A nanobody against a weevil USP8 dimerisation domain

A tyrosine on one of the target's helices offered this nanobody both a ring to lean on and a hydroxyl to bond with. The target was the USP8 dimerisation domain-containing protein from Curculionidae, possibly just one domain of it. Every structure and binding outcome here was a computational prediction, and none came from an assay.

The target sequence was: MALYVDRQLCPEERLKLLLSNCGKVVIDPKISAKLYFNSGLNMFQQFNLYYNDQAWENAFYLFLKYEILFFDKIKKHPEYSKIPVNIKSVIASNFRLIKPKGEHAKLELFKQFRMDYIVYVEELRIKKNLTSDSNEDSTTSEESKRDLSRRSTGSTVSAPTSQTNGMLKRRK

The starting nanobody, numbered sequentially rather than by an antibody scheme, was: QVQLQESGGGLVQAGGSLRLSCAASGNITSFTIIGWYRQAPGKEREFVAGILGSYTGYADSVKGRFTISRDNAKNTVYLQMNSLKPEDTAVYYCAAYDVLTSERYWGQGTQVTVSS

Modelled complex:
């Protein structure tokens, strides 16, 4: 799945998509469980690199994969009981170290998703206004001269919340 | 995407040795296990050995006889097979497996035949 999700999704939907994609991990019982556990050491190191570089989406993605693999999925591996307790303890201890950073990366990622969405919505508003201006030929025009004469006086368009009140009932 | 090219299969007498090679290219990361599977006629494909960086893992049936290694400069994984037995006769496949996505890529396979 691309780590770059379309900005047109609201922040909550982008997060849901990321969480859903991360949940698709499948354990192959024929691959050595030792190799799975050793990949956890690599995940820990790479997570810290992403976190320190403020690569919030990559950091959060890797944090989620670590959690799902080692605390949800790996226990079903046939060789799980053969993994030494000290190895399991290292994986658990490393999770405790990255957990607060993973939660912080989640918050920062949500801020990025919110800003992306705000910019996207503003770009749509600007594009809509430019399209309306380019359509000021005589066929579609309730234009400024036209619109003022056809509407009751006092019809200055207010900007901010008139669009955001989607449950606004019928205001006009 | 990952591309894998195997070589080194052949016919060998029981007790002999062979070395398989797997040249890997494409998106190989520190989460990519490169390894070997084998499939004998009428049997399911089974894991033989895998390598993740310096970490190795083996199926019980080959421990002590087979050794997996990697040359990072050549991005090539080797399977040294010693003390070969007729039951090691199979098509050996190189595979790459991404631990994060569970995606798997296969080579074309190379025949290993161990005569008694």
């Amino acid at each position: 799945m691309a780590l770059y999700v379309d900005r047109q999704l609201c922040p909550e939907e982008r997060l849901k998509l990321l969480l859903s994609n991360c949940g698709k991990v499948v354990i192959d019982p024929k691959i050595s469980a030792k190799l799975y556990f050793n990949s956890g050491l690599n995940m820990f190191q790479q997570f810290n690199l992403y976190y320190n570089d403020q690569a919030w989406e990559n950091a959060f993605y890797l944090f989620l994969k670590y959690e799902i693999l080692f605390f949800d999925k790996i226990k079903k591996h046939p060789e799980y009981s053969k993994i030494p307790v000290n190895i399991k303890s290292v994986i658990a201890s490393n999770f405790r170290l990255i957990k607060p950073k993973g939660e912080h990366a989640k918050l920062e990622l949500f801020k990025q998703f919110r800003m992306d969405y705000i910019v996207y919505v503003e770009e749509l508003r600007i594009k809509k206004n430019l399209t309306s201006d380019s359509n000021e030929d005589s066929t579609t025009s309730e234009e400024s001269k036209r619109d003022l004469s056809r509407r009751s006086t006092g019809s200055t368009v207010s900007a901010p919340t008139s669009q955001t009140n989607g449950m606004l009932k019928r205001r006009k | 995407q990952v591309q894998l090219q195997e070589s080194g299969g052949g016919l060998v007498q029981a007790g002999g040795s062979l070395r398989l090679s797997c040249a890997a290219s494409g998106n190989i990361t520190s989460f990519t296990i490169i390894g070997w599977y084998r499939q004998a006629p009428g049997k399911e494909r089974e894991f033989v050995a895998g390598i993740l960086g310096s970490y190795t893992g083996y199926a019980d049936s080959v421990k002590g006889r087979f050794t997996i290694s990697r040359d990072n400069a050549k991005n090539t994984v080797y399977l040294q097979m010693n003390s070969l037995k007729p039951e090691d006769t199979a098509v050996y496949y190189c595979a790459a497996y991404d631990v994060l996505t569970s995606e798997r890529y296969w080579g074309q396979g190379t025949q290993v035949t161990v005569s008694s």

That tyrosine, Tyr36, met the binder's Tyr97 and Val99 in CDR3. The site around it ran from a loop containing Val26 and Asp28 to helical residues including Leu35, Asn42 and Lys65. Each design carried one mutation and was compared with the parent, the best design up to that point.

With leucine in place of Ser30, in the binder's CDR1, computed binding went up sharply. Serine had made a backbone hydrogen bond to the target's Asn42. Leucine kept it and also rested against that residue, probably burying surface that serine left open. This design became the parent.

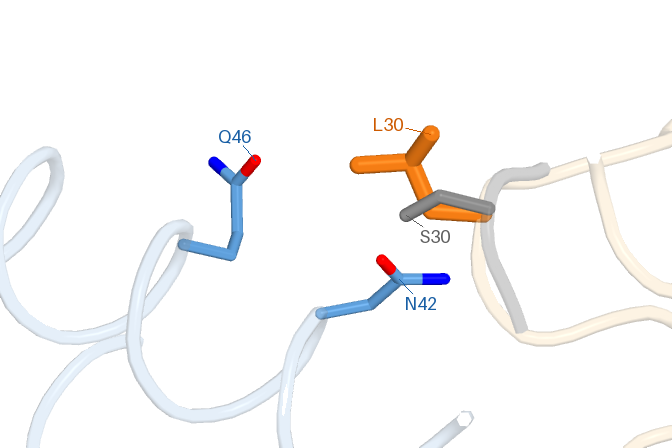
Leucine in place of Ser30 near Asn42 and Gln46, with the old side chain gray, the new one orange and target residues blue. Only one of the repeated predictions is pictured each time, with dashes for its possible hydrogen bonds; the description keeps to bonds found in a majority of the models.

Lysine in place of Ser102, in CDR3, was predicted to be very harmful. Serine had touched the target's Val26 and hydrogen-bonded to its backbone. The mutant could not be placed reliably, so poor accommodation of a long, charged side chain was only a guess.

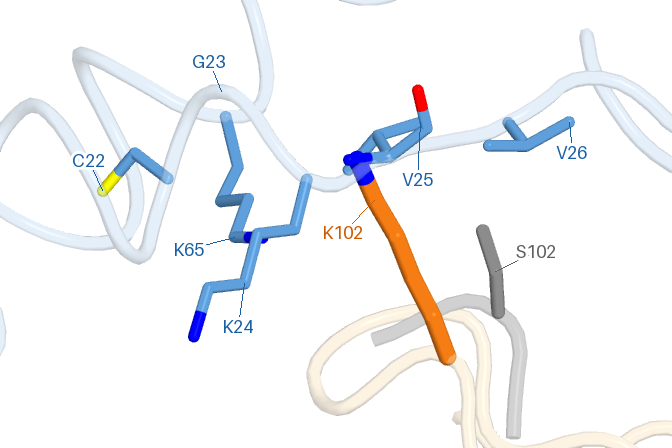
Lysine in place of Ser102, laid onto the parent's pose, near target Val25, Val26 and Lys65.

A design with isoleucine in place of Leu52, in CDR2, was predicted to bind worse. Leucine had lain against the target's Asn38 and Ser39, whereas isoleucine reached only Ser39, although the binder's Tyr55 picked up target Leu41. Branching nearer the backbone apparently suited this helix surface less well.

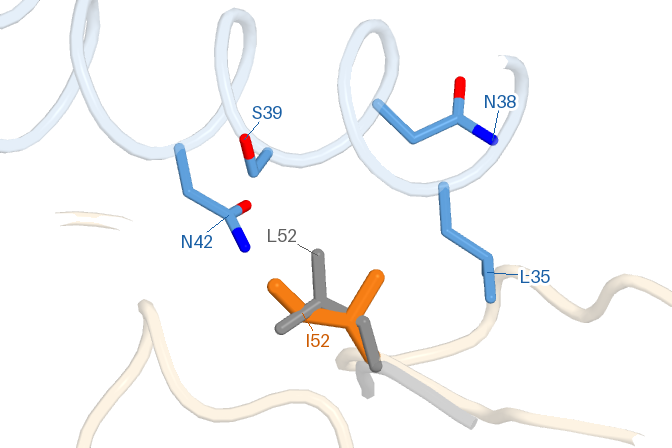
Isoleucine in place of Leu52, with target Leu35, Asn38, Ser39 and Asn42.

Leucine in place of Tyr55, also in CDR2, sent computed binding far down. Tyrosine had leaned on the target's Asn38. Leucine touched Lys34 and Leu35 as well, and binder Leu52 gained a backbone hydrogen bond to Asn38. Those gains did not explain the result, though a flat ring may have covered the asparagine better.

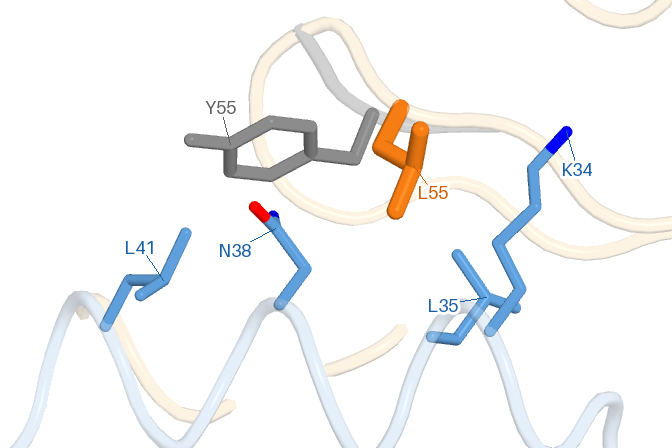
Leucine in place of Tyr55, with target Lys34, Leu35, Asn38 and Leu41.

Valine in place of Gly50, in CDR2, was predicted to bind much worse. Glycine had only grazed the target's Leu35; valine pressed against it, as did binder Leu52. Elsewhere, Leu30 lost its hydrogen bond to target Asn42, and framework residues Arg45 and Phe47 lost hold of target Lys30. The added bulk seemed to shift the whole fit.

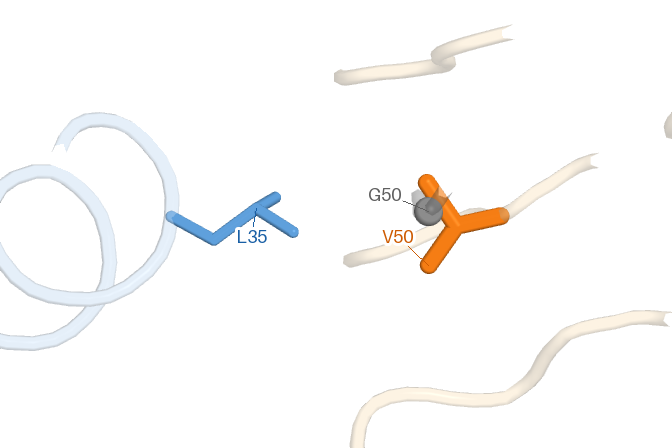
Valine in place of Gly50, beside target Leu35.

Computed binding fell steeply with alanine in place of Leu52. The contacts with the target's Asn38 and Ser39 gave way to a faint brush with Leu35. Binder Phe47 gained Leu35, but Leu30 lost its bond to Asn42. Together with isoleucine, this suggested that the position needed both leucine's reach and its shape.

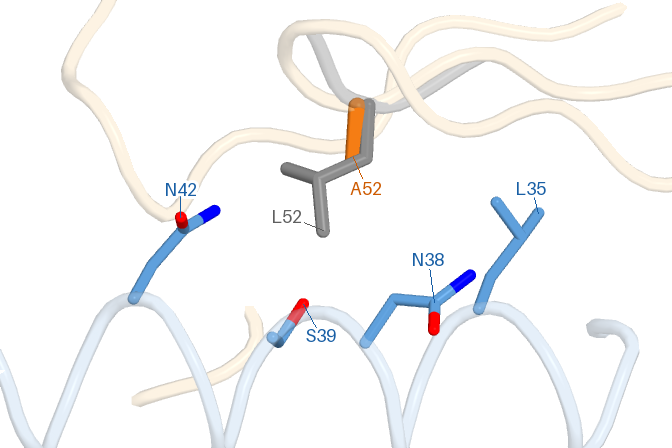
Alanine in place of Leu52, with target Leu35, Asn38, Ser39 and Asn42.

Phenylalanine in place of Tyr97, in CDR3, was predicted to be harmless, leaving binding about the same. Removing the hydroxyl cost the hydrogen bonds to the target's Tyr36 and Val26 backbone. The ring still lay against Ile31 and Tyr36 and also met Asp28, while binder Tyr55 gained Leu41. The ring apparently mattered more than the hydroxyl. The parent kept its tyrosine.

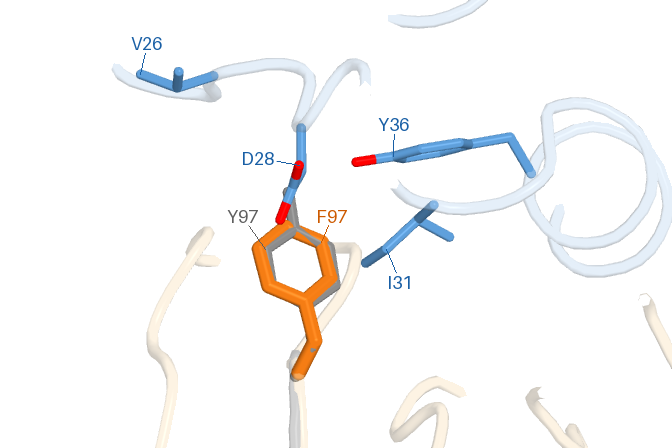
Phenylalanine in place of Tyr97, with target Val26, Asp28, Ile31 and Tyr36.

Tryptophan in place of Ser102 was predicted to bind far worse. It spread across the target's Lys24, Val25 and Val26 but gave up serine's hydrogen bond to the Val26 backbone. As lysine had also fared badly, a small side chain able to make that bond seemed preferable to broader coverage.

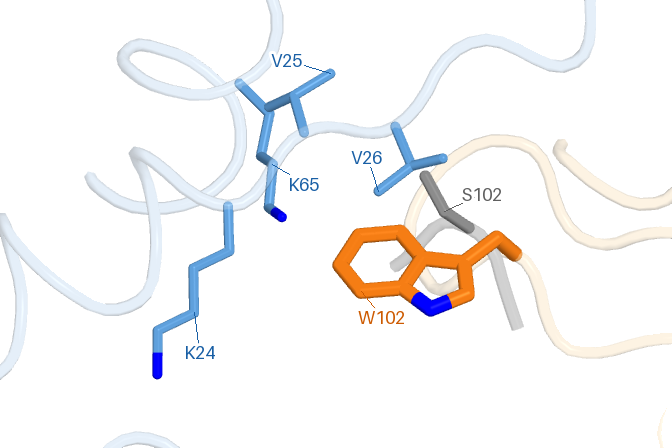
Tryptophan in place of Ser102, with target Lys24, Val25, Val26 and Lys65.

Serine in place of Gly57, in CDR2, was predicted to be helpful. Glycine had scarcely reached the target's Ser32 and Leu35. Serine hydrogen-bonded to the first and nestled against the second, plausibly filling a small gap. In the framework, Tyr37 gained a hydrogen bond to the backbone of target Lys30, while Phe47 left Lys30 and Ile31. This design became the parent, retaining Leu30.

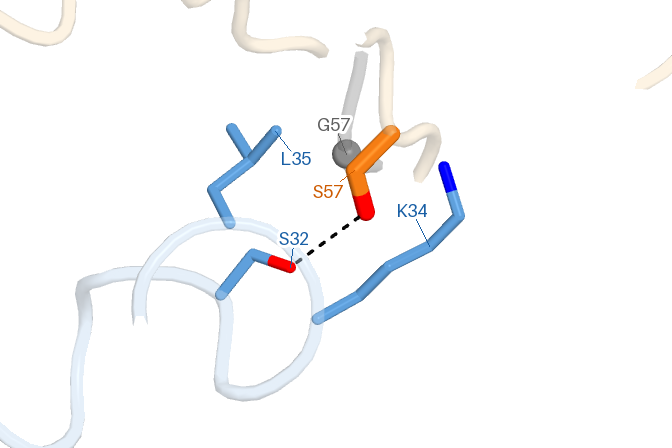
Serine in place of Gly57, with target Ser32, Lys34 and Leu35.

With methionine in place of Ile33, in CDR1, computed binding went down a long way. Isoleucine had sat against the target's Leu35. No dependable arrangement emerged for the mutant, but a longer, more flexible chain may have been a poor substitute for that compact hydrophobic contact.

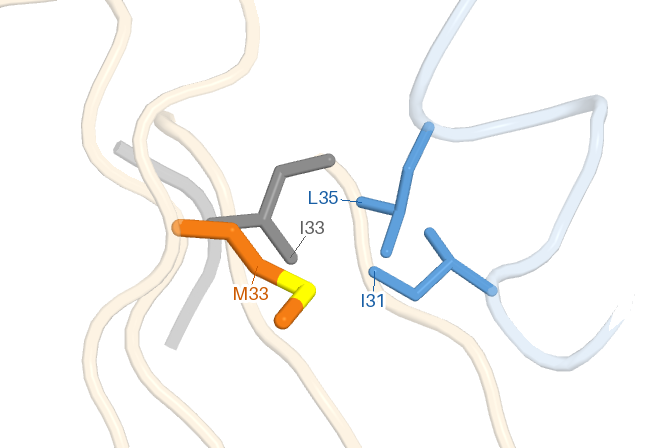
Methionine in place of Ile33, with target Ile31 and Leu35.

Arginine in place of Ser57 was predicted to be very harmful. The serine's contacts with the target's Ser32 and Leu35 vanished, and the nanobody took a different pose. There arginine touched target Met115, Asp116 and Val119, forming a salt bridge with Asp116 but lying near the like charge of Arg7. It was probably too large for its original spot.

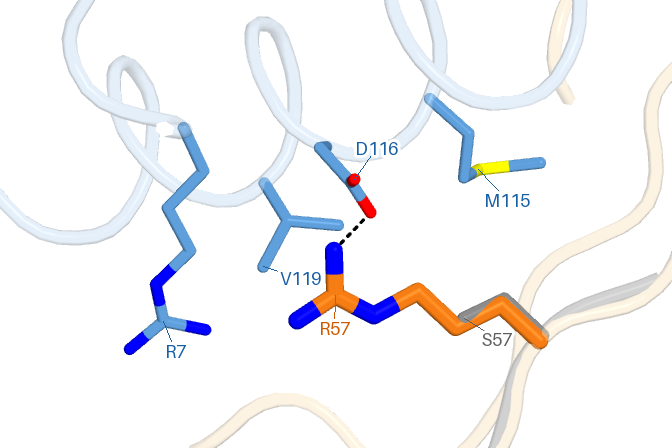
Arginine in place of Ser57, with the parent laid onto the new pose, near target Arg7, Met115, Asp116 and Val119.

Histidine in place of Leu100, in CDR3, lowered computed binding greatly. Leucine had fitted among the target's Met43, Tyr61, Leu62 and Lys65, with a backbone hydrogen bond to Lys65. The mutant's position was too uncertain to interpret, though a polar ring would be expected to suit this largely greasy patch poorly.

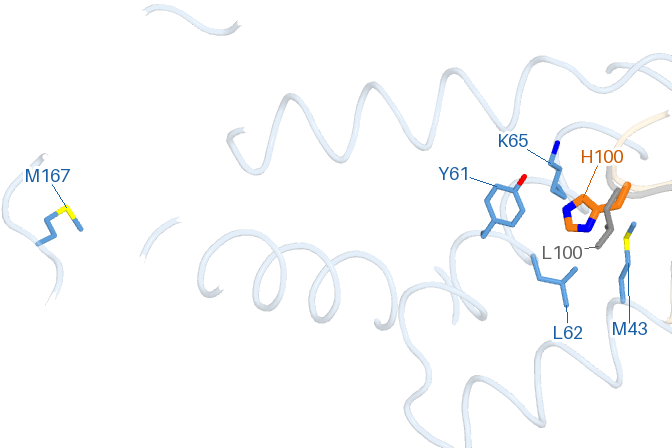
Histidine in place of Leu100, with target Met43, Tyr61, Leu62 and Lys65.

A design with tyrosine in place of Ser57 was predicted to bind much worse. Tyrosine touched the target's Lys34 and Leu35 but lost the hydrogen bond to Ser32. Binder Ser102 gained contact with Val26, yet Thr56 lost its backbone bond to Lys34 and Leu30 no longer rested against Asn42. Like arginine, tyrosine seemed to exceed the available room.

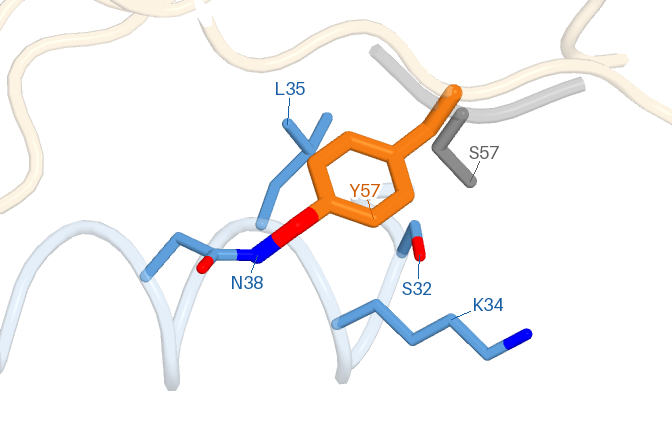
Tyrosine in place of Ser57, with target Ser32, Lys34, Leu35 and Asn38.

Tryptophan in place of Leu100 brought a large drop in computed binding. Where leucine had settled among the target's Met43, Tyr61, Leu62 and Lys65, the mutant gave no trustworthy complex. Taken with histidine, this hinted that the patch preferred an aliphatic shape to a rigid ring.

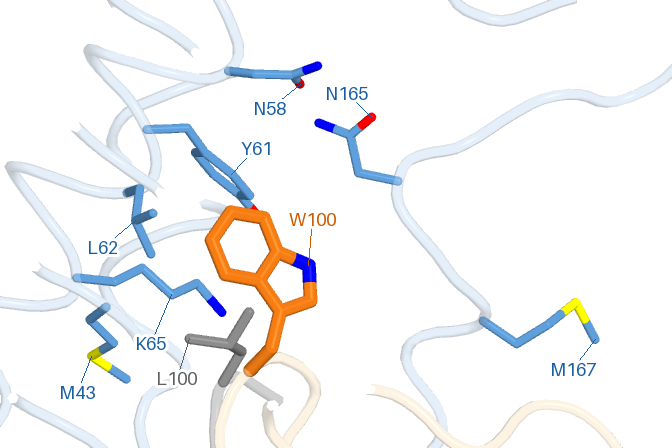
Tryptophan in place of Leu100, with target Met43, Tyr61, Leu62 and Lys65.

Threonine in place of Ile33 was predicted to bind far worse. It still touched the target's Leu35, but binder Leu52 lost Asn38. Threonine is smaller and more polar, and methionine had also done badly, so isoleucine's branched hydrophobic bulk probably mattered.

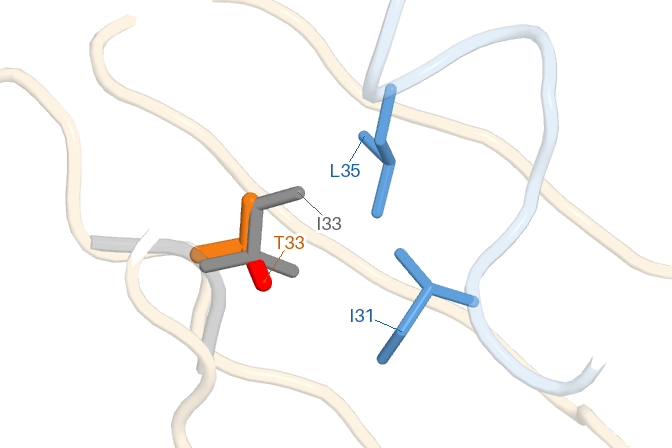
Threonine in place of Ile33, with target Ile31 and Leu35.

The best design overall carried leucine in place of Ser30 and serine in place of Gly57. It was predicted to bind far better than the start, with a confidently modelled interface.

Its sequence was: QVQLQESGGGLVQAGGSLRLSCAASGNITLFTIIGWYRQAPGKEREFVAGILGSYTSYADSVKGRFTISRDNAKNTVYLQMNSLKPEDTAVYYCAAYDVLTSERYWGQGTQVTVSS

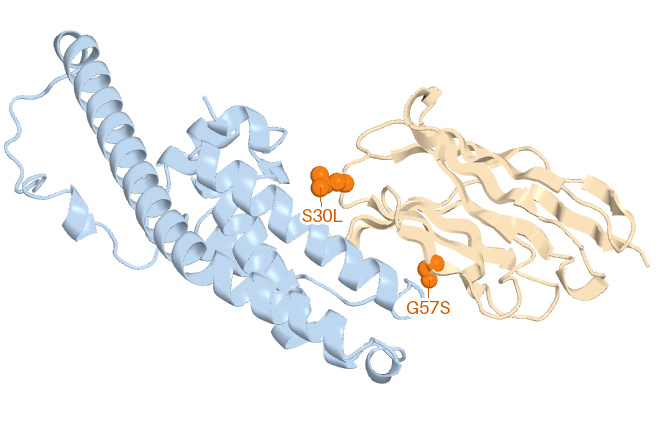
The final complex, with the target pale blue, the binder pale orange and side chains that differ from the start as orange spheres.

The predictions favored closely fitted side chains along the target's helices: on the binder, leucine at 30 against Asn42, isoleucine at 33 against Leu35, leucine at 52 and tyrosine at 55 against Asn38, and leucine at 100 in the patch around Met43 and Leu62. They favored either tyrosine or phenylalanine at 97 beside the target's Tyr36, and small hydrogen-bonding serines at 57 and 102, facing Ser32 and the Val26 backbone. The binder's Phe31, Val99 and Arg104, the last in a salt bridge with Asp28, also lined the interface but went untested. The predictions argued against bulk at 50, 57 and 102, rings at 100, and reshaping or shrinking the side chains at 33, 52 and 55, even when the replacement touched more of the target.